Designing a minibinder against a Yersinia DUF2732 protein

The target is a DUF2732 domain-containing protein from Yersinia.

Target sequence: MRNNRTELNIAYSDRLNNMRMDERKNQAIITSVHLENLANVIVARSLNVKEAVQLLREESEKIQNQSHECANNGY

Starting binder sequence: SKALKKQIKAKKKEGKEAIANAEASLKDIGKEMKAKGEEPPSPSSPAKYVSVVVGALYVLMQVMFEIKQLKDLIAALN

Folding the sequences together gives this model.
Amino acid sequence: MRNNRTELNIAYSDRLNNMRMDERKNQAIITSVHLENLANVIVARSLNVKEAVQLLREESEKIQNQSHECANNGY
Amino acid sequence: SKALKKQIKAKKKEGKEAIANAEASLKDIGKEMKAKGEEPPSPSSPAKYVSVVVGALYVLMQVMFEIKQLKDLIAALN
């Protein structure tokens, strides 16, 4: 077995790990922007308890429907 | 692959429980505010809601991200 092939596999593994770390950073950014927007809605609109519960339900359904929609496209 | 699909189902339950617990907490906060005569809307009231709503949705988004990771593993194995 060649030592050079082992070194190339390590570099390939590092590239895959960097891509996964980039995706996790993008997800964290999207998550914090979305949460910041929701916090602004609650404060700026002075939502009452019923409105806050409705907002929570609506946002949770959107998040779950995105997962369901991906499964449907999986054919 | 069976184990990964079972983990996905357990994660979905975890997300639904986080939402249900947040709804109960919001209702408890609302009852306390009504008893004190601090009925919304009021400038000080939304701060108590924000941490509960944001915290629950943060948990749900983390759960859904983990489900996506598990689904990607299943696709890579096929």

All structures and binding effects described here are computed predictions, not measurements.

What happens when the binder changes from G to A at position 30 and Q to E at position 69?

Prediction: The pair is beneficial in the model and becomes the best design so far. In the binder's first helix, A30 rests against target V49, which glycine only grazed. In the second, E69 gives up a faint contact with target R20. The added methyl may improve packing and steady the helix, but neither swap is tested alone.

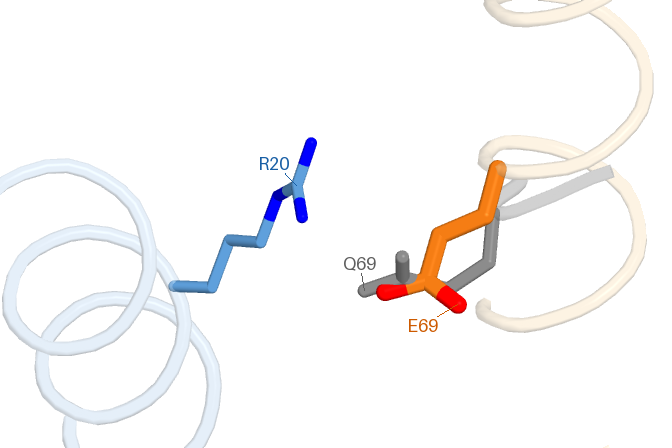
Q to E at binder position 69 near target R20, with the old side chain gray, the new one orange and the target residue blue. The close-ups each come from a single predicted structure, whose polar contacts are dashed; the description keeps to bonds found in a majority of the models.

What does L to F at position 57 do?

Prediction: Modelled affinity is lower, so leucine stays. Binder L57, in the second helix, lies against target L56, E59, S60 and I63. The ring loses S60 and reaches target H34, L35 and L38, while binder M61 loses target L35. The extra bulk may disturb neighboring packing.

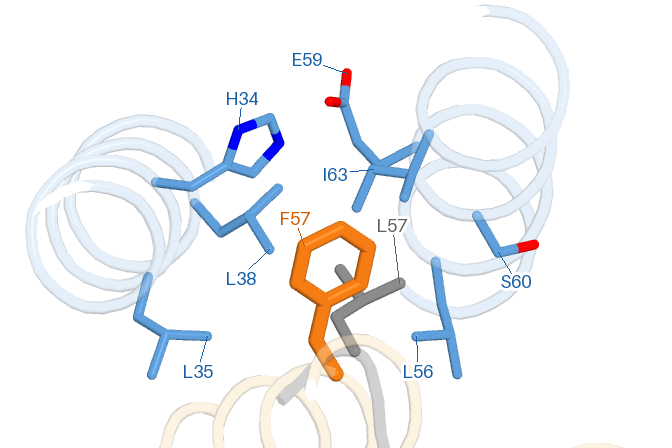
L to F at binder position 57, among target H34, L35, L38, L56, E59, S60 and I63.

How about V to S at position 50 with V to E at position 54?

Prediction: This variant is far less likely to bind, by the model, and is dropped. Binder V50 covered target A39 and I42, and binder V54 covered target L35. The variant cannot be placed reliably, plausibly because polar side chains suit this greasy patch poorly.

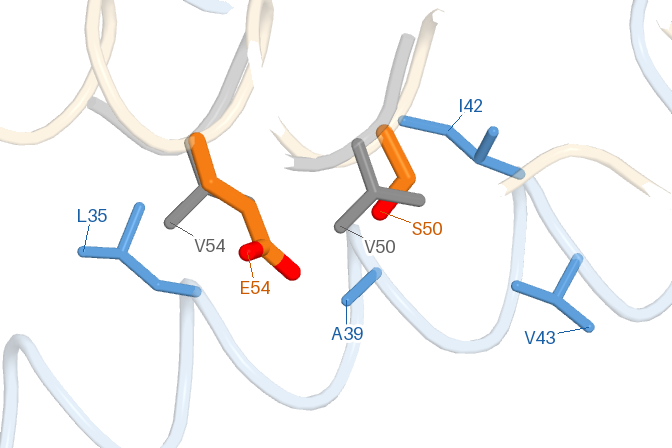
V to S at binder position 50 and V to E at position 54, overlaid on the earlier pose beside target L35, A39, I42 and V43.

What comes of Y to Q at position 49?

Prediction: The swap is predicted to be strongly deleterious and is not kept. Early in the second helix, binder Y49 spans target L47, N48, V49 and A52. Glutamine yields no dependable binding arrangement, suggesting that the site needs a more hydrophobic side chain.

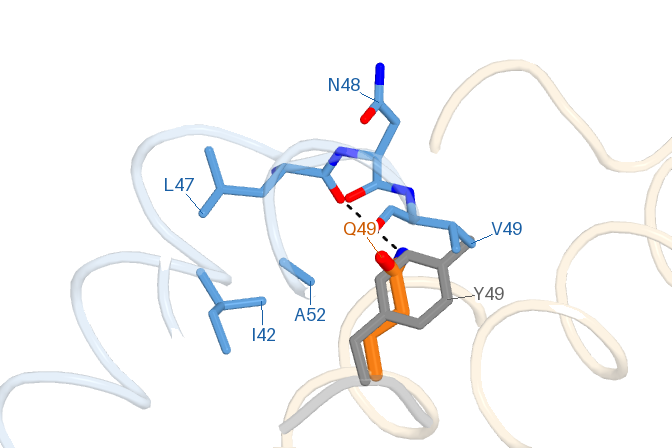
Y to Q at binder position 49, with target I42, L47, N48, V49 and A52.

What about L to G at position 26 with Y to L at position 49?

Prediction: Expected affinity is far lower, and both swaps are discarded. The tyrosine is gone, as is the first-helix leucine that met target A52 and V53, and the binder's placement becomes uncertain. Glycine may leave a gap and loosen the helix, so leucine at 49 cannot be judged separately.

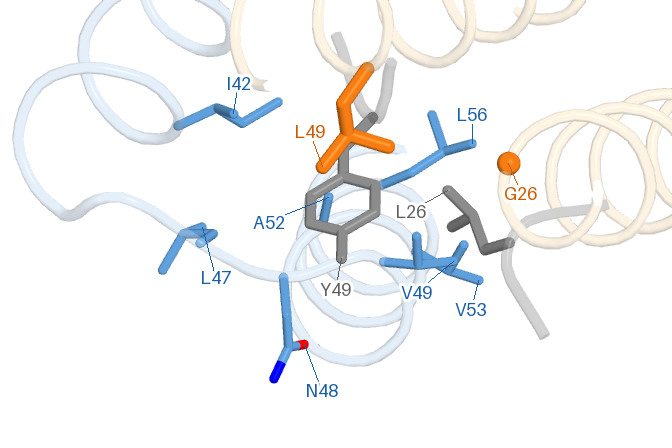
L to G at binder position 26 and Y to L at position 49, near target I42, V49, A52 and V53.

How does the binder fare with K to D at position 27 and V to F at position 54?

Prediction: The model finds binding much less likely, so neither is kept. Binder K27 sat near the like-charged target R57, where aspartate might seem helpful. Phenylalanine, however, may be too large for valine's place against target L35. No trustworthy complex emerges to check either idea.

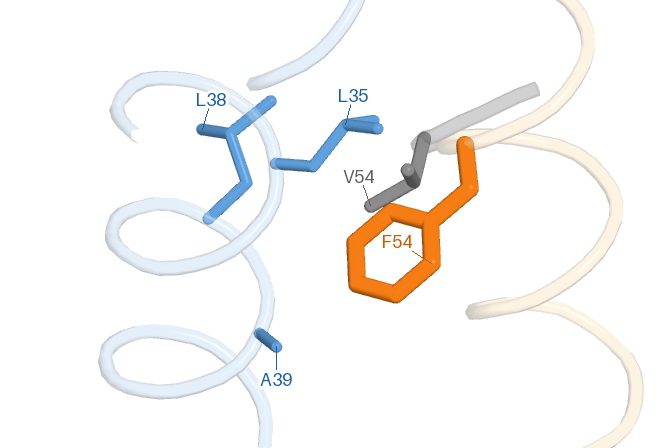
V to F at binder position 54, with target L35, L38 and A39.

What follows from Y to I at position 49 and M to E at position 61?

Prediction: Computed affinity is higher, making this the best design so far. Binder I49 stays hydrophobic but trades the tyrosine's contacts for target I42. Like methionine, binder E61 touches target T31 and I63; it loses target L35 and forms a hydrogen bond to target H34. Binder P40 and P46 also lose contacts. Either swap could account for the gain.

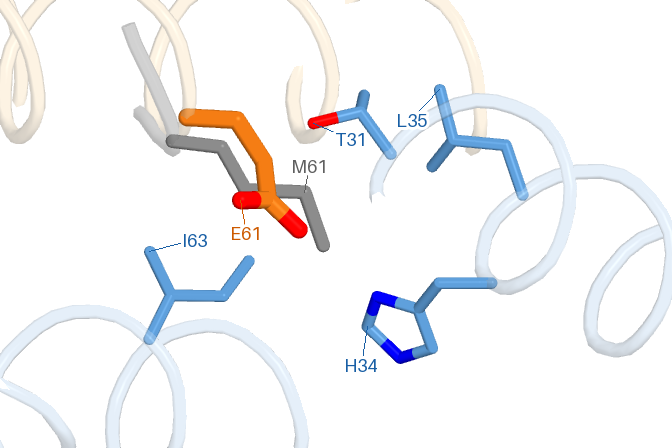
M to E at binder position 61, with target T31, H34, L35 and I63.

What is the effect of E to N at position 61?

Prediction: The swap is predicted to be neutral, and glutamate stays. Asparagine keeps the contacts with target T31 and I63 but not the hydrogen bond to target H34, while binder L57 gains target L35. Neither that bond nor the negative charge appears essential.

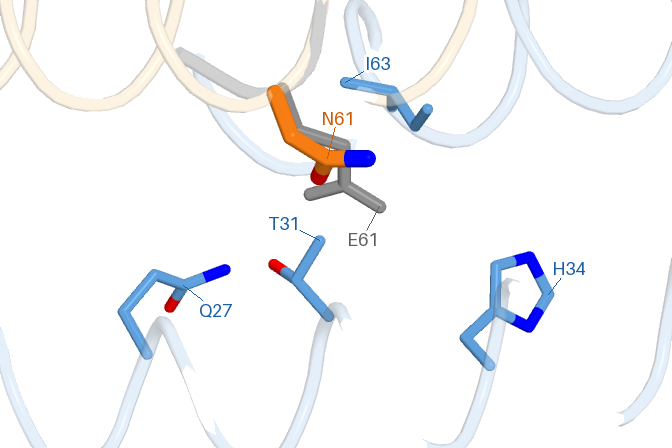
E to N at binder position 61, with target Q27, T31, H34 and I63.

And V to I at position 50?

Prediction: Modelled affinity is about the same, so valine remains. Both side chains rest on target A39 and I42. The extra carbon seems tolerated, though new contacts from binder P41 to target S46 and binder M64 to target S67 bring no clear advantage.

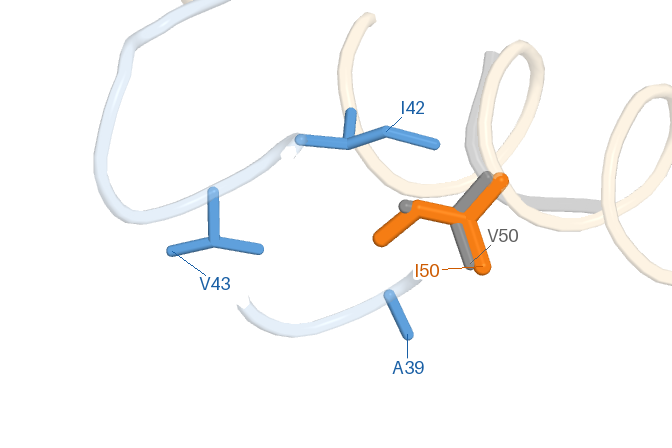
V to I at binder position 50, with target A39, I42 and V43.

What happens with I to F at position 19 and E to F at position 23?

Prediction: The pair is strongly deleterious in the model and is set aside. In the first helix, I19 met target L56 and S60, while E23 lay against target V53 and formed a salt bridge with target R57. The variant has no convincing placement. Crowding by two rings, loss of the charge pair, or both could be responsible.

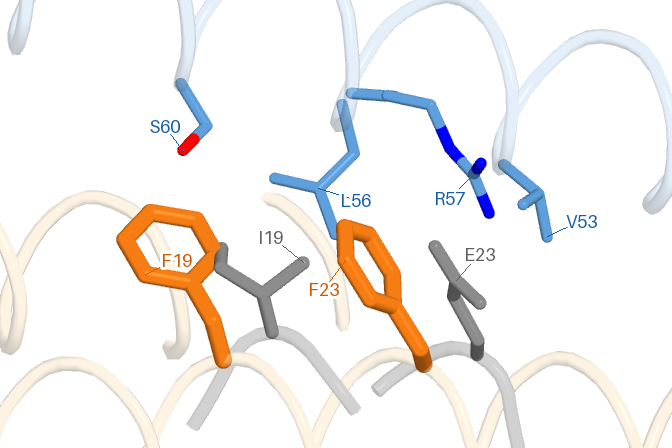
I to F at binder position 19 and E to F at position 23, with target V53, L56, R57 and S60.

How does L to K at position 57 turn out?

Prediction: Predicted affinity falls steeply, and leucine is retained. Lysine makes a salt bridge with target E59 and reaches target L35 and L38, but it leaves target L56, S60 and I63 and approaches the positive target K62. Binder L60 loses target S60 and Q64 too. Together with the phenylalanine result, this suggests that both leucine's shape and its nonpolar character matter.

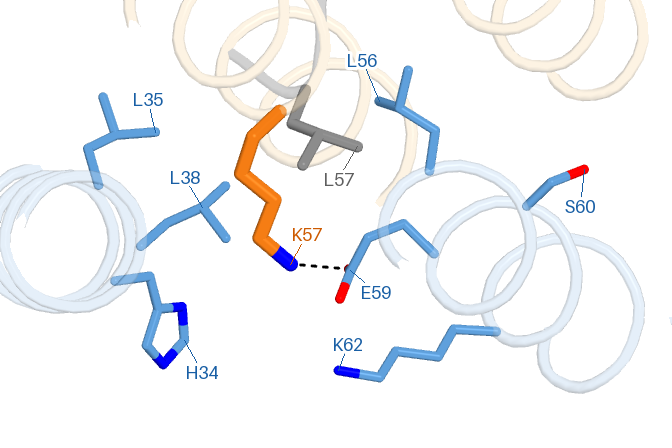
L to K at binder position 57, with target L35, L38, L56, E59, S60 and K62.

What do L to A at position 60 and E to A at position 69 do together?

Prediction: They make binding less likely, by the model, and are not carried forward. Binder L60 spans target S60, I63 and Q64, whereas alanine reaches only I63. In the best design so far, E69 has a salt bridge with target R24, which alanine cannot make. Either loss could explain the decline.

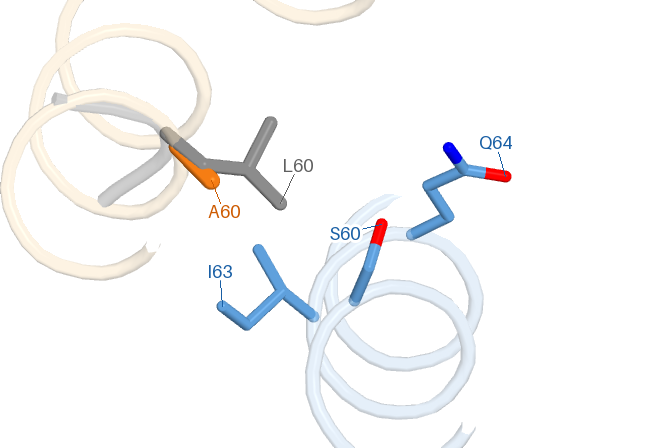
L to A at binder position 60, with target S60, I63 and Q64.

What about K to T at position 71?

Prediction: Expected affinity is essentially unchanged, and lysine stays. Late in the second helix, K71 only brushes target H68 and N72, and threonine makes no lasting contact. There seems to be little to lose at this edge.

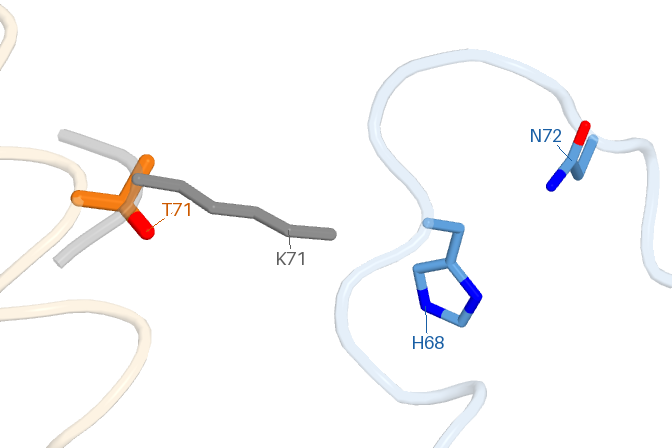
K to T at binder position 71, with target H68 and N72.

What results from F to Y at position 65 and E to F at position 69?

Prediction: The combination is predicted to be deleterious and is dropped. Binder Y65 keeps the ring's contacts with target E23, R24 and Q27 and adds a hydrogen bond to the backbone of target R20. Binder F69 leans on that arginine but forfeits the salt bridge with target R24. Losing the charge pair may outweigh the additions, though the swaps are not separated.

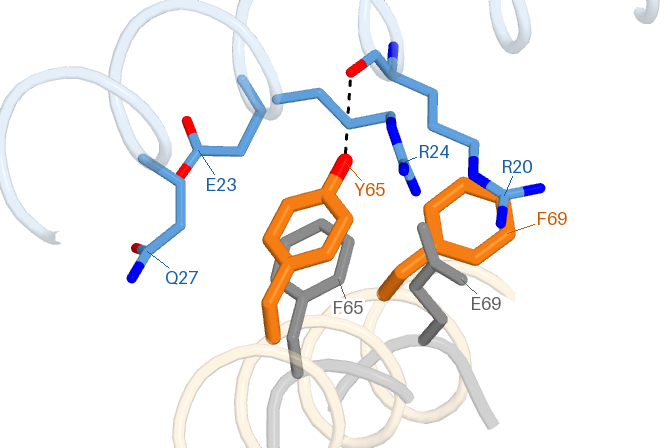
F to Y at binder position 65 and E to F at position 69, with target R20, E23, R24 and Q27.

How does K to H at position 68 fare?

Prediction: The model treats it as neutral, so lysine remains. Binder K68 forms a salt bridge with target E23, which histidine hardly reaches. This pair may be worth little, as is common when water competes for charged groups.

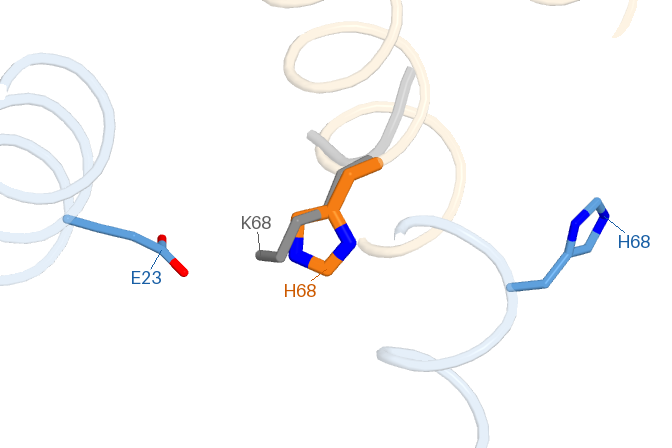
K to H at binder position 68, with target E23 and H68.

What does P to L at position 46 do?

Prediction: The variant is more likely to bind, by the model, and becomes the best design so far. Near the start of the second helix, proline had no persistent contact, whereas leucine settles against target S46. Binder I29 gains target V49, and binder E61 loses its hydrogen bond to target H34. The longer side chain may seat this end of the binder more snugly.

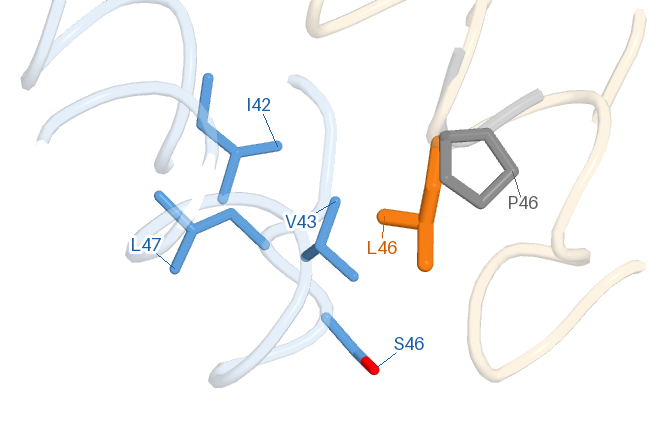
P to L at binder position 46, with target I42, V43, S46 and L47.

What comes of K to E at position 34 and K to E at position 71?

Prediction: Computed affinity holds about level, and neither swap is adopted. Binder position 34, in the first helix, makes no regular target contact with either side chain, and position 71 loses only a glancing touch with target A71. Both probably lie too far out for their charge to matter.

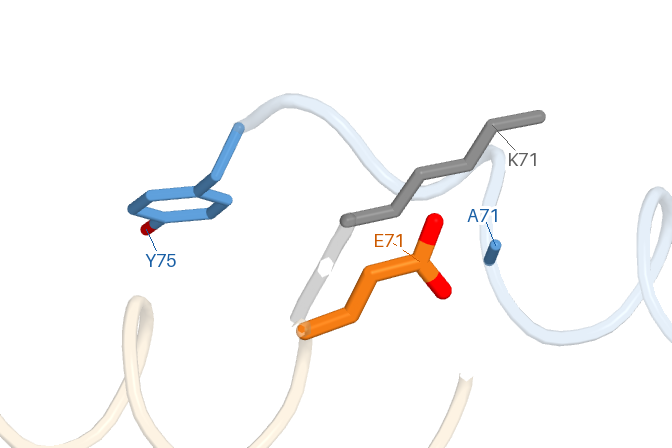
K to E at binder position 71, with target A71 and Y75.

The best design overall is: SKALKKQIKAKKKEGKEAIANAEASLKDIAKEMKAKGEEPPSPSSLAKIVSVVVGALYVLEQVMFEIKELKDLIAALN

It carries G to A at position 30, P to L at position 46, Y to I at position 49, M to E at position 61 and Q to E at position 69. It is predicted to be far more likely to bind than the starting design, and its interface is modelled with confidence.

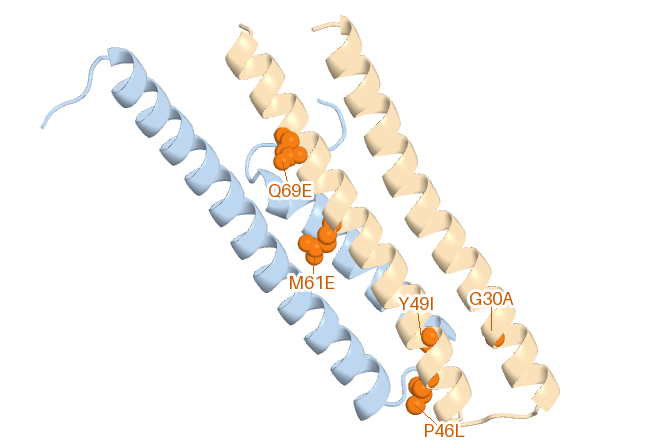
The final complex, with the target pale blue, the binder pale orange and side chains that differ from the start as orange spheres.

The predictions favor a largely hydrophobic binder face with carefully sized side chains. On the second helix, that means isoleucine at 49 and valine or isoleucine at 50 against target I42, valine at 54 against target L35, and leucines at 57 and 60 around target S60 and I63. Leucine at 46, beside target S46, is the one gain traced to a single swap. On the first helix, the favored design has I19, L26 and A30 along the target strip from V49 to S60, although each is varied only alongside another swap.

Around this core, the predictions favor keeping binder E23 and E69 opposite target R57 and R24, again on evidence from paired swaps. Binder position 61 accepts glutamate or asparagine, and positions 34, 68 and 71 tolerate the changes tried. The model most directly disfavors glutamine at 49 and lysine or phenylalanine at 57. The paired variants also argue against polar groups at 50 and 54, new rings at 19, 23, 54 or 69, and trimming the leucines at 26 and 60.